# Editing a minibinder against a glyoxalase-like domain-containing protein

The target was a glyoxalase-like domain-containing protein: MASRASNFCIDAHDPYAQTMWWAKVLEDFTVDETWEMKPEDDECGLVGPDDRFLLFLRVPEPKTVKNRMHLCLRPTDRSRDEEIERILALGATQVNDLRNGERGWMVLADPEGNEFCVLTPYRPGGDPDDGQDG

The starting design was an 86-residue minibinder: STRRERREKKFKRLLRKLLKKMKKKFPNLDEVEKAFEKYEGLGMDELMDKMEKEMEKFFSQQDSSSPATKYYKERFRRLVLFFDLR

Modelled complex:
């Protein structure tokens, strides 16, 4: 076959703060308490599906230009606009509003300025959690 | 100390804590503990290799349906995966 994507790595000035912020945004990436992450750690991260990690790795350089890769998020339990408001309240900033009625997406930035998109929710029946209670 | 040295020190510390917790649940952990003491002076990659072999052997001797066995097998696997990013 070929390669499988493993970890997703994001350089950070403050890996701990970035990890804890993204833990509040994402439902499918969570803190592993046994890693005993601390504010001074050079590497922090979250555990996602199939033990793939979202890692934040300390670097000295600031972000000065637009990122060439970014995450796209889909809300699991609310509308696109409700999720945008939730994430803004957590401390994200608006970068570019590309919504057009029921279509389109919003570009936000995390606390270190990394751009990401908030898309519309998955259609009914495509959500991985649809059958969980039944 | 270097970034690599700090990472190695943290791995060894967390592995030691894991073994201490496992000892409370598995009284027959002596061979795994002896292996850790024997190999902890090695570099992190070789320590990981040795400990993975010892843990695979250990867990193969346990009841695979036991919640404790499933739990600690997963915790060890995740610990190695996190630190194996180099």
């Amino acid at each position: 076959m070929a390669s499988r994507a493993s970890n997703f790595c994001i350089d950070a000035h403050d890996p701990y703060a970035q990890t804890m912020w993204w833990a509040k945004v994402l439902e499918d990436f969570t803190v592993d308490e046994t890693w005993e992450m601390k504010p001074e750690d050079d590497e922090c991260g979250l555990v996602g599906p199939d033990d793939r990690f979202l890692l934040f790795l300390r670097v000295p350089e600031p972000k000065t230009v637009k990122n060439r890769m970014h995450l796209c998020l889909r809300p699991t339990d609310r509308s696109r606009d409700e999720e945008i408001e939730r994430i803004l309240a957590l401390g994200a900033t608006q970068v570019n509003d590309l919504r057009n009625g029921e279509r389109g997406w919003m570009v936000l930035a995390d606390p270190e300025g990394n751009e990401f998109c908030v898309l519309t929710p998955y259609r009914p029946g495509g959500d991985p959690d649809d059958g969980q209670d039944g | 100390s270097t970034r690599r040295e700090r990472r190695e020190k943290k791995f060894k510390r967390l592995l030691r804590k894991l073994l201490k917790k496992m000892k409370k649940k598995f009284p027959n952990l002596d061979e795994v503990e002896k292996a850790f003491e024997k190999y902890e002076g090695l570099g992190m990659d070789e320590l990981m290799d040795k400990m993975e072999k010892e843990m695979e052997k250990f867990f193969s001797q346990q009841d695979s349906s036991s919640p404790a066995t499933k739990y600690y097998k997963e915790r060890f696997r995740r610990l190695v995966l996190f630190f194996d990013l180099r």

The target site combined an acidic surface, including Asp32, Glu36, Asp41, Asp42, Glu43 and Asp51, with hydrophobic side chains: Trp35 in a helix, and Phe53, Leu55 and Leu57 on a strand. The binder faced it with helices 1 and 4. All structures and binding outcomes here were computed, and none was tested experimentally.

Each mutant was made from, and compared with, the current lead, initially the starting design.

## Arg13Lys and Lys17Phe

For the Arg13Lys/Lys17Phe mutant, the predicted strength of binding shrank sharply. Both original helix 1 residues had formed salt bridges with target Glu36, and the mutant could not be placed reliably. Phenylalanine cannot pair with a carboxylate, which may explain the loss, although the shorter lysine could also have contributed.

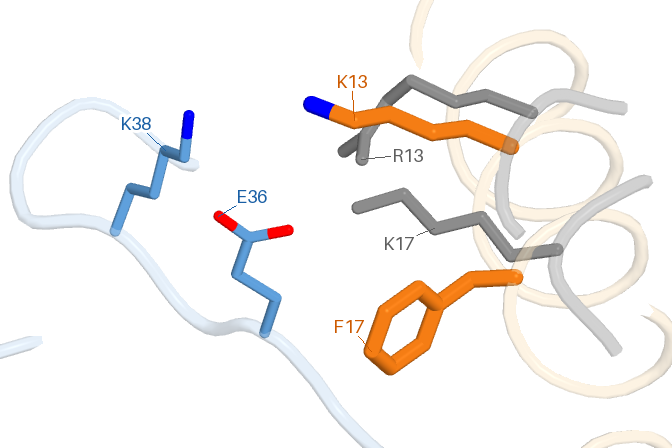
Arg13Lys and Lys17Phe, with old side chains in gray, new ones in orange, and target Glu36 and Lys38 in blue. Dashes in these pictures mark polar contacts in a single prediction; some don't hold up in repeat predictions, and the text doesn't count them.

## Lys9Ala and Phe26Leu

The Lys9Ala/Phe26Leu pair left the predicted interaction with the target essentially alone. Neither position 9 in helix 1 nor position 26 in a loop held a steady target contact, before or after. The edits were not kept.

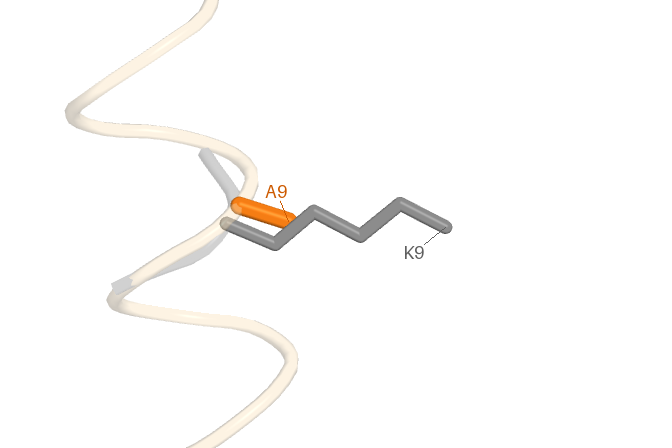
Lys9Ala, with no target residue close enough to draw.

## Lys17His and Arg86Phe

The binder bearing Lys17His and Arg86Phe was predicted to stick to the target better than the current lead. In helix 1, His17 replaced a salt bridge to target Glu36 with a hydrogen bond. At the C-terminus, where arginine had made no lasting contact, Phe86 lay against target Glu43 and Leu57. The ring plausibly helped by covering nonpolar surface, but neither edit was tested alone. Both were carried forward.

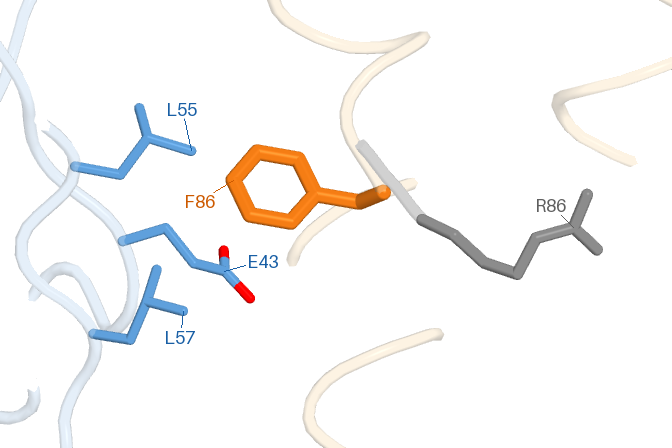
Arg86Phe beside target Glu43, Leu55 and Leu57.

## Arg6Gln and Arg78Lys

With Arg6Gln and Arg78Lys, the complex was expected to form less readily. Arg6 in helix 1 had formed a salt bridge with target Asp42, and Arg78 in helix 4 with target Asp32; their replacements only grazed these partners. Glutamine lacks the charge, while lysine keeps it but has less reach, so either edit could have been responsible.

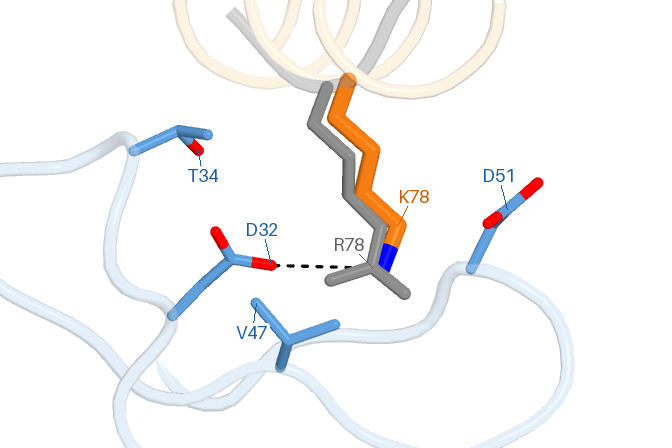
Arg78Lys among target Asp32, Thr34, Val47 and Asp51.

## Arg3Pro, Arg77Ile and Phe82Gln

For the Arg3Pro/Arg77Ile/Phe82Gln mutant, modelled binding fell steeply. Arg3 in helix 1 had paired with target Glu43. In helix 4, Arg77 had paired with target Asp51 and Phe82 had rested on target Trp35. No dependable binding arrangement emerged, perhaps because charge pairing and aromatic packing were removed together.

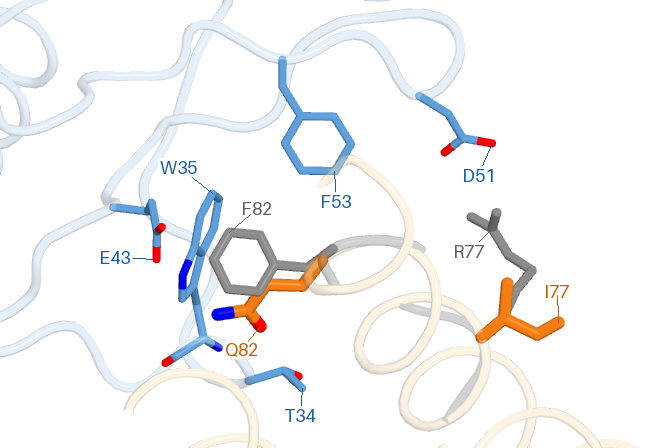
Phe82Gln and Arg77Ile, laid onto the earlier design's pose, with target Trp35, Asp51 and Phe53.

## Arg13Glu, Arg75Lys and Leu85Ala

Together, Arg13Glu, Arg75Lys and Leu85Ala strengthened the predicted interaction. Charge reversal at position 13 in helix 1 switched its salt bridge from target Glu36 to target Lys38, leaving a like charge nearby in either case. In helix 4, Lys75 traded a hydrogen bond to target Thr34 for packing against target Thr34 and Asp32, plus a salt bridge to the latter. Ala85 gave up most of leucine's contact with target Phe53 and Leu55.

The new charge pairs may have outweighed that lost packing, although the contributions could not be separated. All three edits entered the current lead.

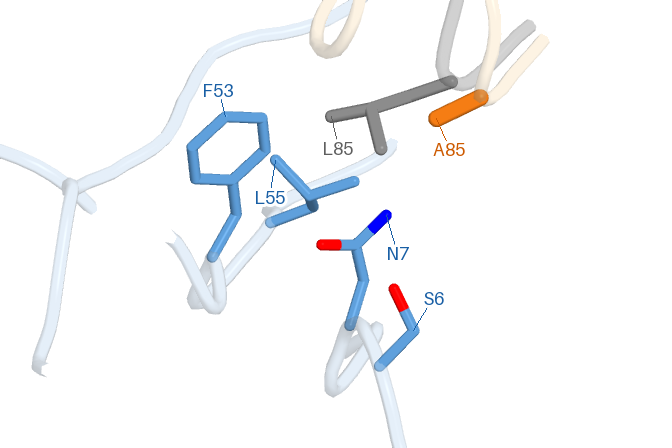
Leu85Ala near target Asn7, Phe53 and Leu55.

## Lys10Glu and Leu14Lys

The binder bearing Lys10Glu and Leu14Lys was predicted to stick far worse than the current lead. In helix 1, Lys10 had bonded to the backbone of target Glu36 and paired with target Asp41, while Leu14 had covered target Trp35 and Glu36. The mutant's placement was uncertain. An acid facing an acid and a charge in a nonpolar contact were both plausible causes.

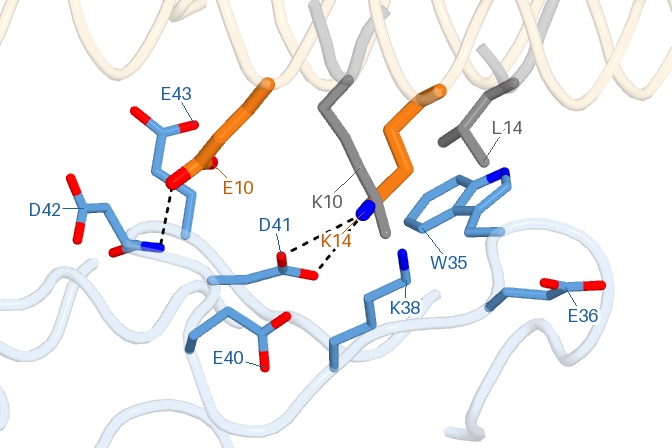
Lys10Glu and Leu14Lys near target Trp35, Glu36, Lys38 and Asp41.

## Lys75Arg, Arg78Tyr and Phe86Tyr

With Lys75Arg, Arg78Tyr and Phe86Tyr, the complex was expected to form far less readily, and no convincing orientation was found. In helix 4, Lys75 and Arg78 had paired with target Asp32 and Asp51, respectively; terminal Phe86 had touched target Glu43, Leu55 and Leu57. Since earlier leads had tolerated Arg75, the lost charge at 78 or the added hydroxyl at 86 seemed likelier explanations.

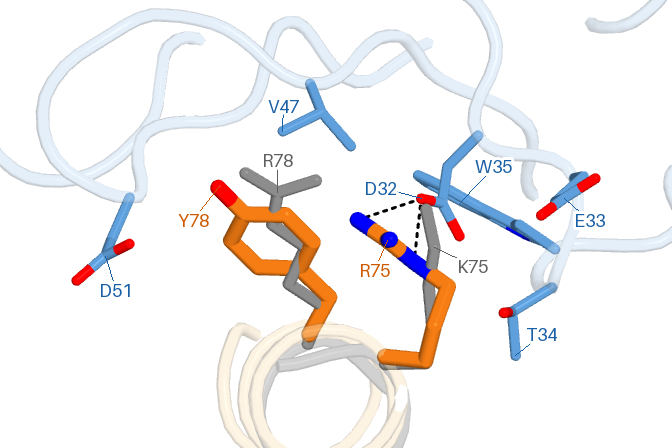
Arg78Tyr and Lys75Arg near target Asp32, Thr34, Val47 and Asp51.

## Arg6His and Leu14Tyr

For the Arg6His/Leu14Tyr mutant, computed binding strength dropped greatly. In helix 1, His6 lost the salt bridge to target Asp42. Tyr14 still met target Trp35 and Glu36 and added a hydrogen bond to target Asp41, but binder Lys10 lost its hydrogen bond to the target backbone and binder Arg78 its salt bridge. The larger ring may have shifted the interface, compounding the loss of charge.

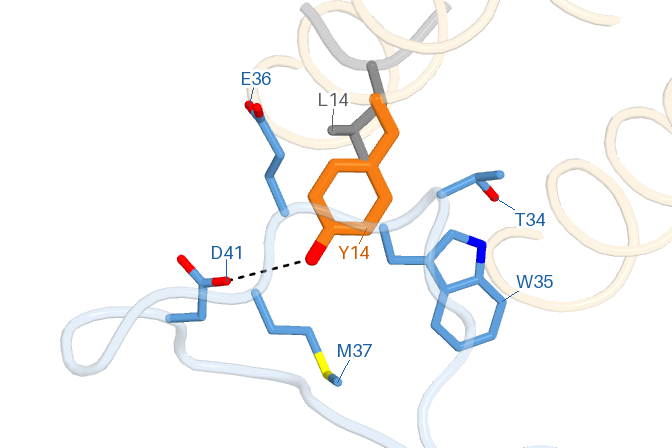
Leu14Tyr beside target Trp35, Glu36 and Asp41.

## Glu13Met and Phe82Leu

The Glu13Met/Phe82Leu pair weakened the modelled interaction. Uncharged Met13 in helix 1 lost the salt bridge to target Lys38. In helix 4, Phe82 had spanned target Trp35, Glu43, Cys44, Phe53 and Leu55, of which leucine reached only Trp35 and Phe53. This suggested that the broad ring mattered as well as its hydrophobicity.

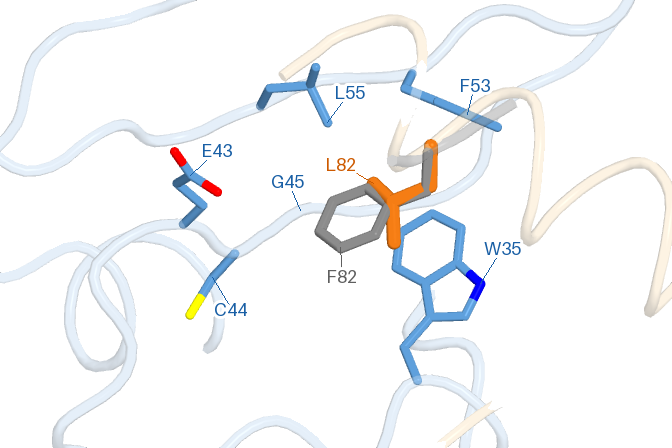
Phe82Leu among target Trp35, Glu43, Cys44, Phe53 and Leu55.

## Leu14Val and Asp45Ser

The binder bearing Leu14Val and Asp45Ser was predicted to stick better than the current lead. Val14 retained the helix 1 contacts with target Trp35 and Glu36, and binder Leu79 now also met that tryptophan. Position 45 in helix 3 made no steady target contact in either form. Valine may have let the helices settle around the tryptophan, or removing a negative charge may have suited the acidic target. Both edits were kept.

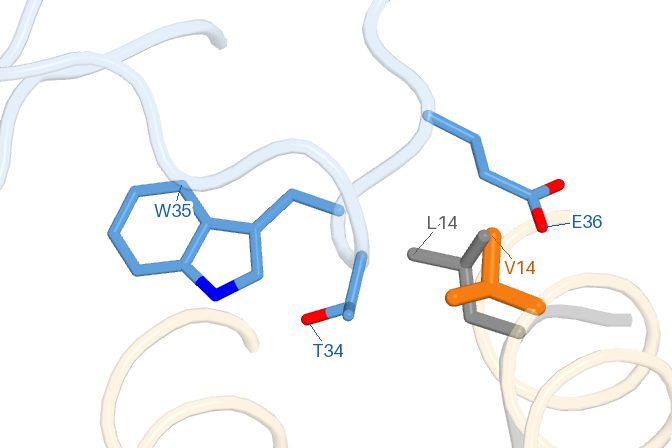
Leu14Val beside target Thr34, Trp35 and Glu36.

## Val14Asn and His17Lys

With Val14Asn and His17Lys, both in helix 1, the complex was expected to form less readily. Asn14 bonded to the backbone of target Thr34 but lost contact with target Glu36, to which Lys17 made a salt bridge in place of histidine's hydrogen bond. Binder Arg78 lost its pairing with target Asp51. The new bonds may not have repaid the cost of placing a polar amide against target Trp35.

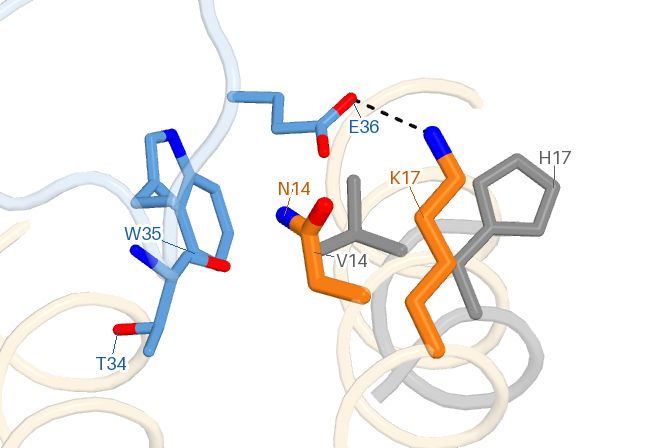
Val14Asn and His17Lys beside target Thr34, Trp35 and Glu36.

## Phe36Tyr and Phe58Ile

For the Phe36Tyr/Phe58Ile mutant, predicted binding persisted at about the same strength. These positions, in helices 2 and 3, engaged the target neither before nor after, and the current lead stood.

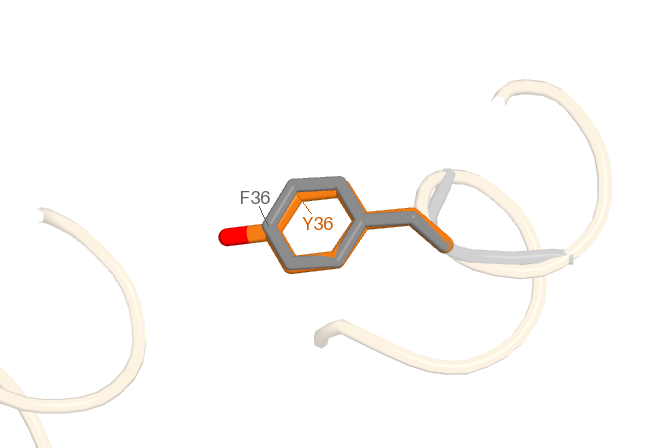
Phe36Tyr, with no target residue within drawing distance.

## His17Lys and Phe86Arg

Restoring two starting residues through His17Lys and Phe86Arg weakened the predicted interaction. Lys17 in helix 1 regained its salt bridge to target Glu36 but sat near the like charge of target Lys38. Terminal Arg86 merely brushed target Glu43 and Leu57, losing phenylalanine's packing there and against target Leu55. This supported the His17/Phe86 pair without separating its members.

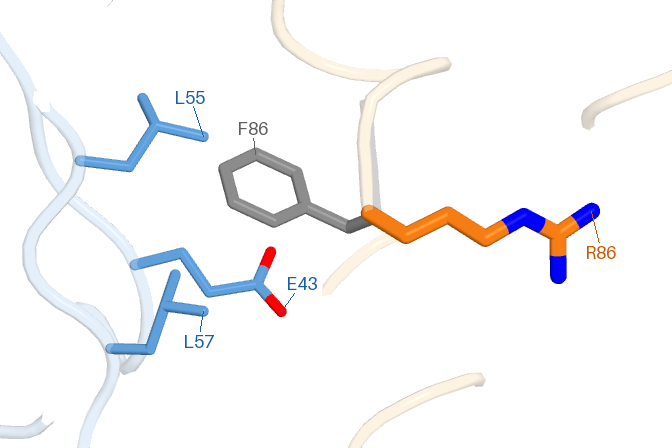
Phe86Arg beside target Glu43, Leu55 and Leu57.

## Arg3Trp and Phe86Arg

The binder bearing Arg3Trp and Phe86Arg was predicted to stick far worse than the current lead. Trp3 in helix 1 lay against target Asp42 and Glu43 but lost arginine's salt bridge and its hydrogen bonds to the target backbone at Asp42 and Arg58. Terminal Arg86 paired with target Glu43 but left target Leu55 and Leu57. That new pairing apparently could not offset the combined losses.

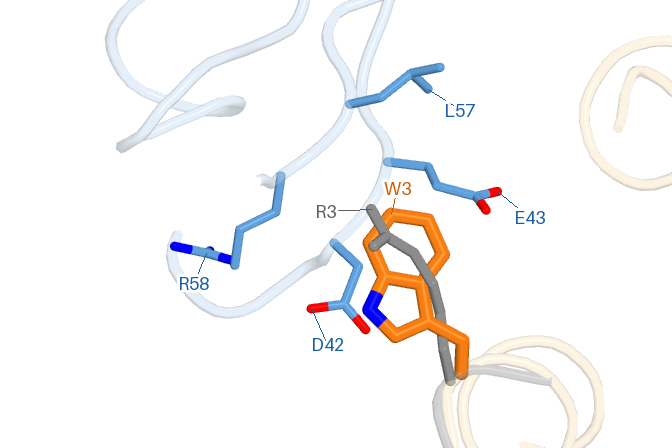
Arg3Trp near target Asp42, Glu43, Leu57 and Arg58.

## Leu79Lys and Leu81Pro

With Leu79Lys and Leu81Pro, the complex was expected to form much less readily, and its geometry could not be assigned with confidence. These helix 4 leucines had rested against target Trp35 and Phe53, respectively. Lysine brought charge to a nonpolar contact, while proline, which lacks a backbone amide hydrogen, may have distorted the helix.

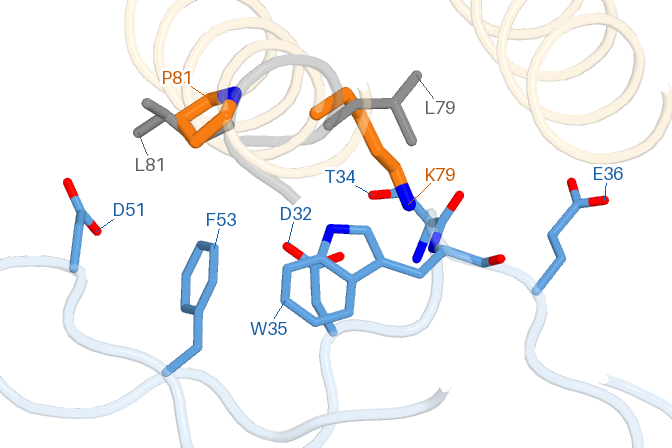
Leu79Lys and Leu81Pro, laid onto the earlier design's pose, with target Trp35, Asp51 and Phe53.

## Phe36Tyr and Lys70Gln

For the Phe36Tyr/Lys70Gln mutant, computed binding strength held roughly steady. Neither position, in helices 2 and 4, made lasting target contact with either side chain. The edits were not retained.

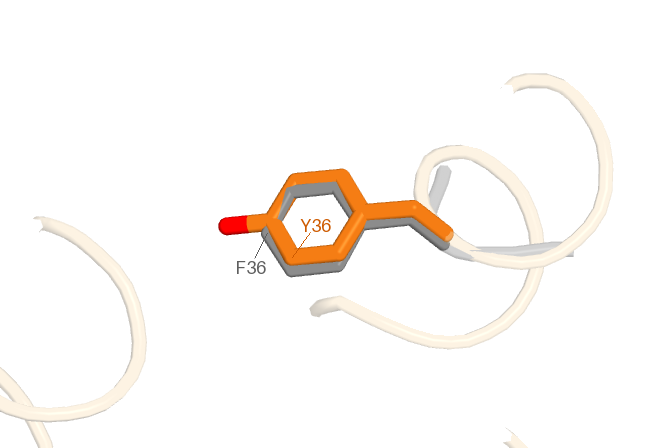
Phe36Tyr, with no target residue near enough to show.

## Phe26Leu, Ser60Ala and Gln61Lys

Phe26Leu, Ser60Ala and Gln61Lys together left the predicted interaction about as it was. Loop position 26 and helix 3 positions 60 and 61 stayed outside the interface, and the current lead was unchanged.

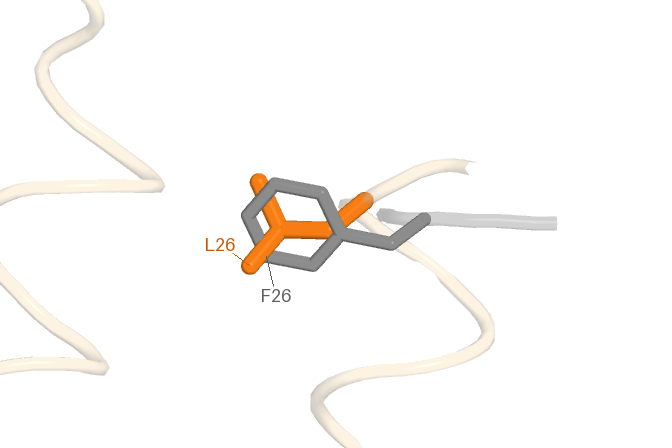
Phe26Leu, with no target residue close enough to appear.

## What the predictions favor

The best design came from the Leu14Val/Asp45Ser mutant and also carried Arg13Glu, Lys17His, Arg75Lys, Leu85Ala and Arg86Phe. It was predicted to bind far better than the start, with a confidently modelled interface.

Its sequence was: STRRERREKKFKEVLRHLLKKMKKKFPNLDEVEKAFEKYEGLGMSELMDKMEKEMEKFFSQQDSSSPATKYYKEKFRRLVLFFDAF

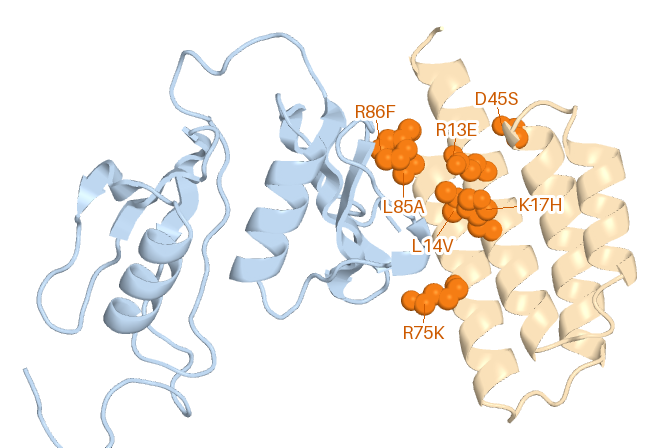
The final complex, with the target pale blue, the binder pale orange, and side chains that differ from the start as orange spheres.

The predictions favor positive side chains facing the target's acids. In helix 1, Arg3 and Arg7 paired with target Glu43, Arg6 with target Asp42, and Lys10 with target Asp41. In helix 4, Lys75 paired with target Asp32, and Arg77 and Arg78 with target Asp51. Near target Glu36 and Lys38, where charges are mixed, the favored combinations instead included binder His17 and Glu13, although the latter held no steady contact in the final model.

They also favor fitted hydrophobic side chains: compact Val14, along with Leu79, against target Trp35; Leu81 against target Phe53; aromatic Phe82 across target Trp35, Phe53 and Leu55; and Phe86 over target Leu55 and Leu57.

They disfavor removing the salt-bridging arginines, reversing the charge of Lys10, placing polar or bulky residues at position 14, replacing Phe82 or Phe86, and introducing proline into the contact helices. Because every mutant combined edits, these preferences at individual positions remain inferences.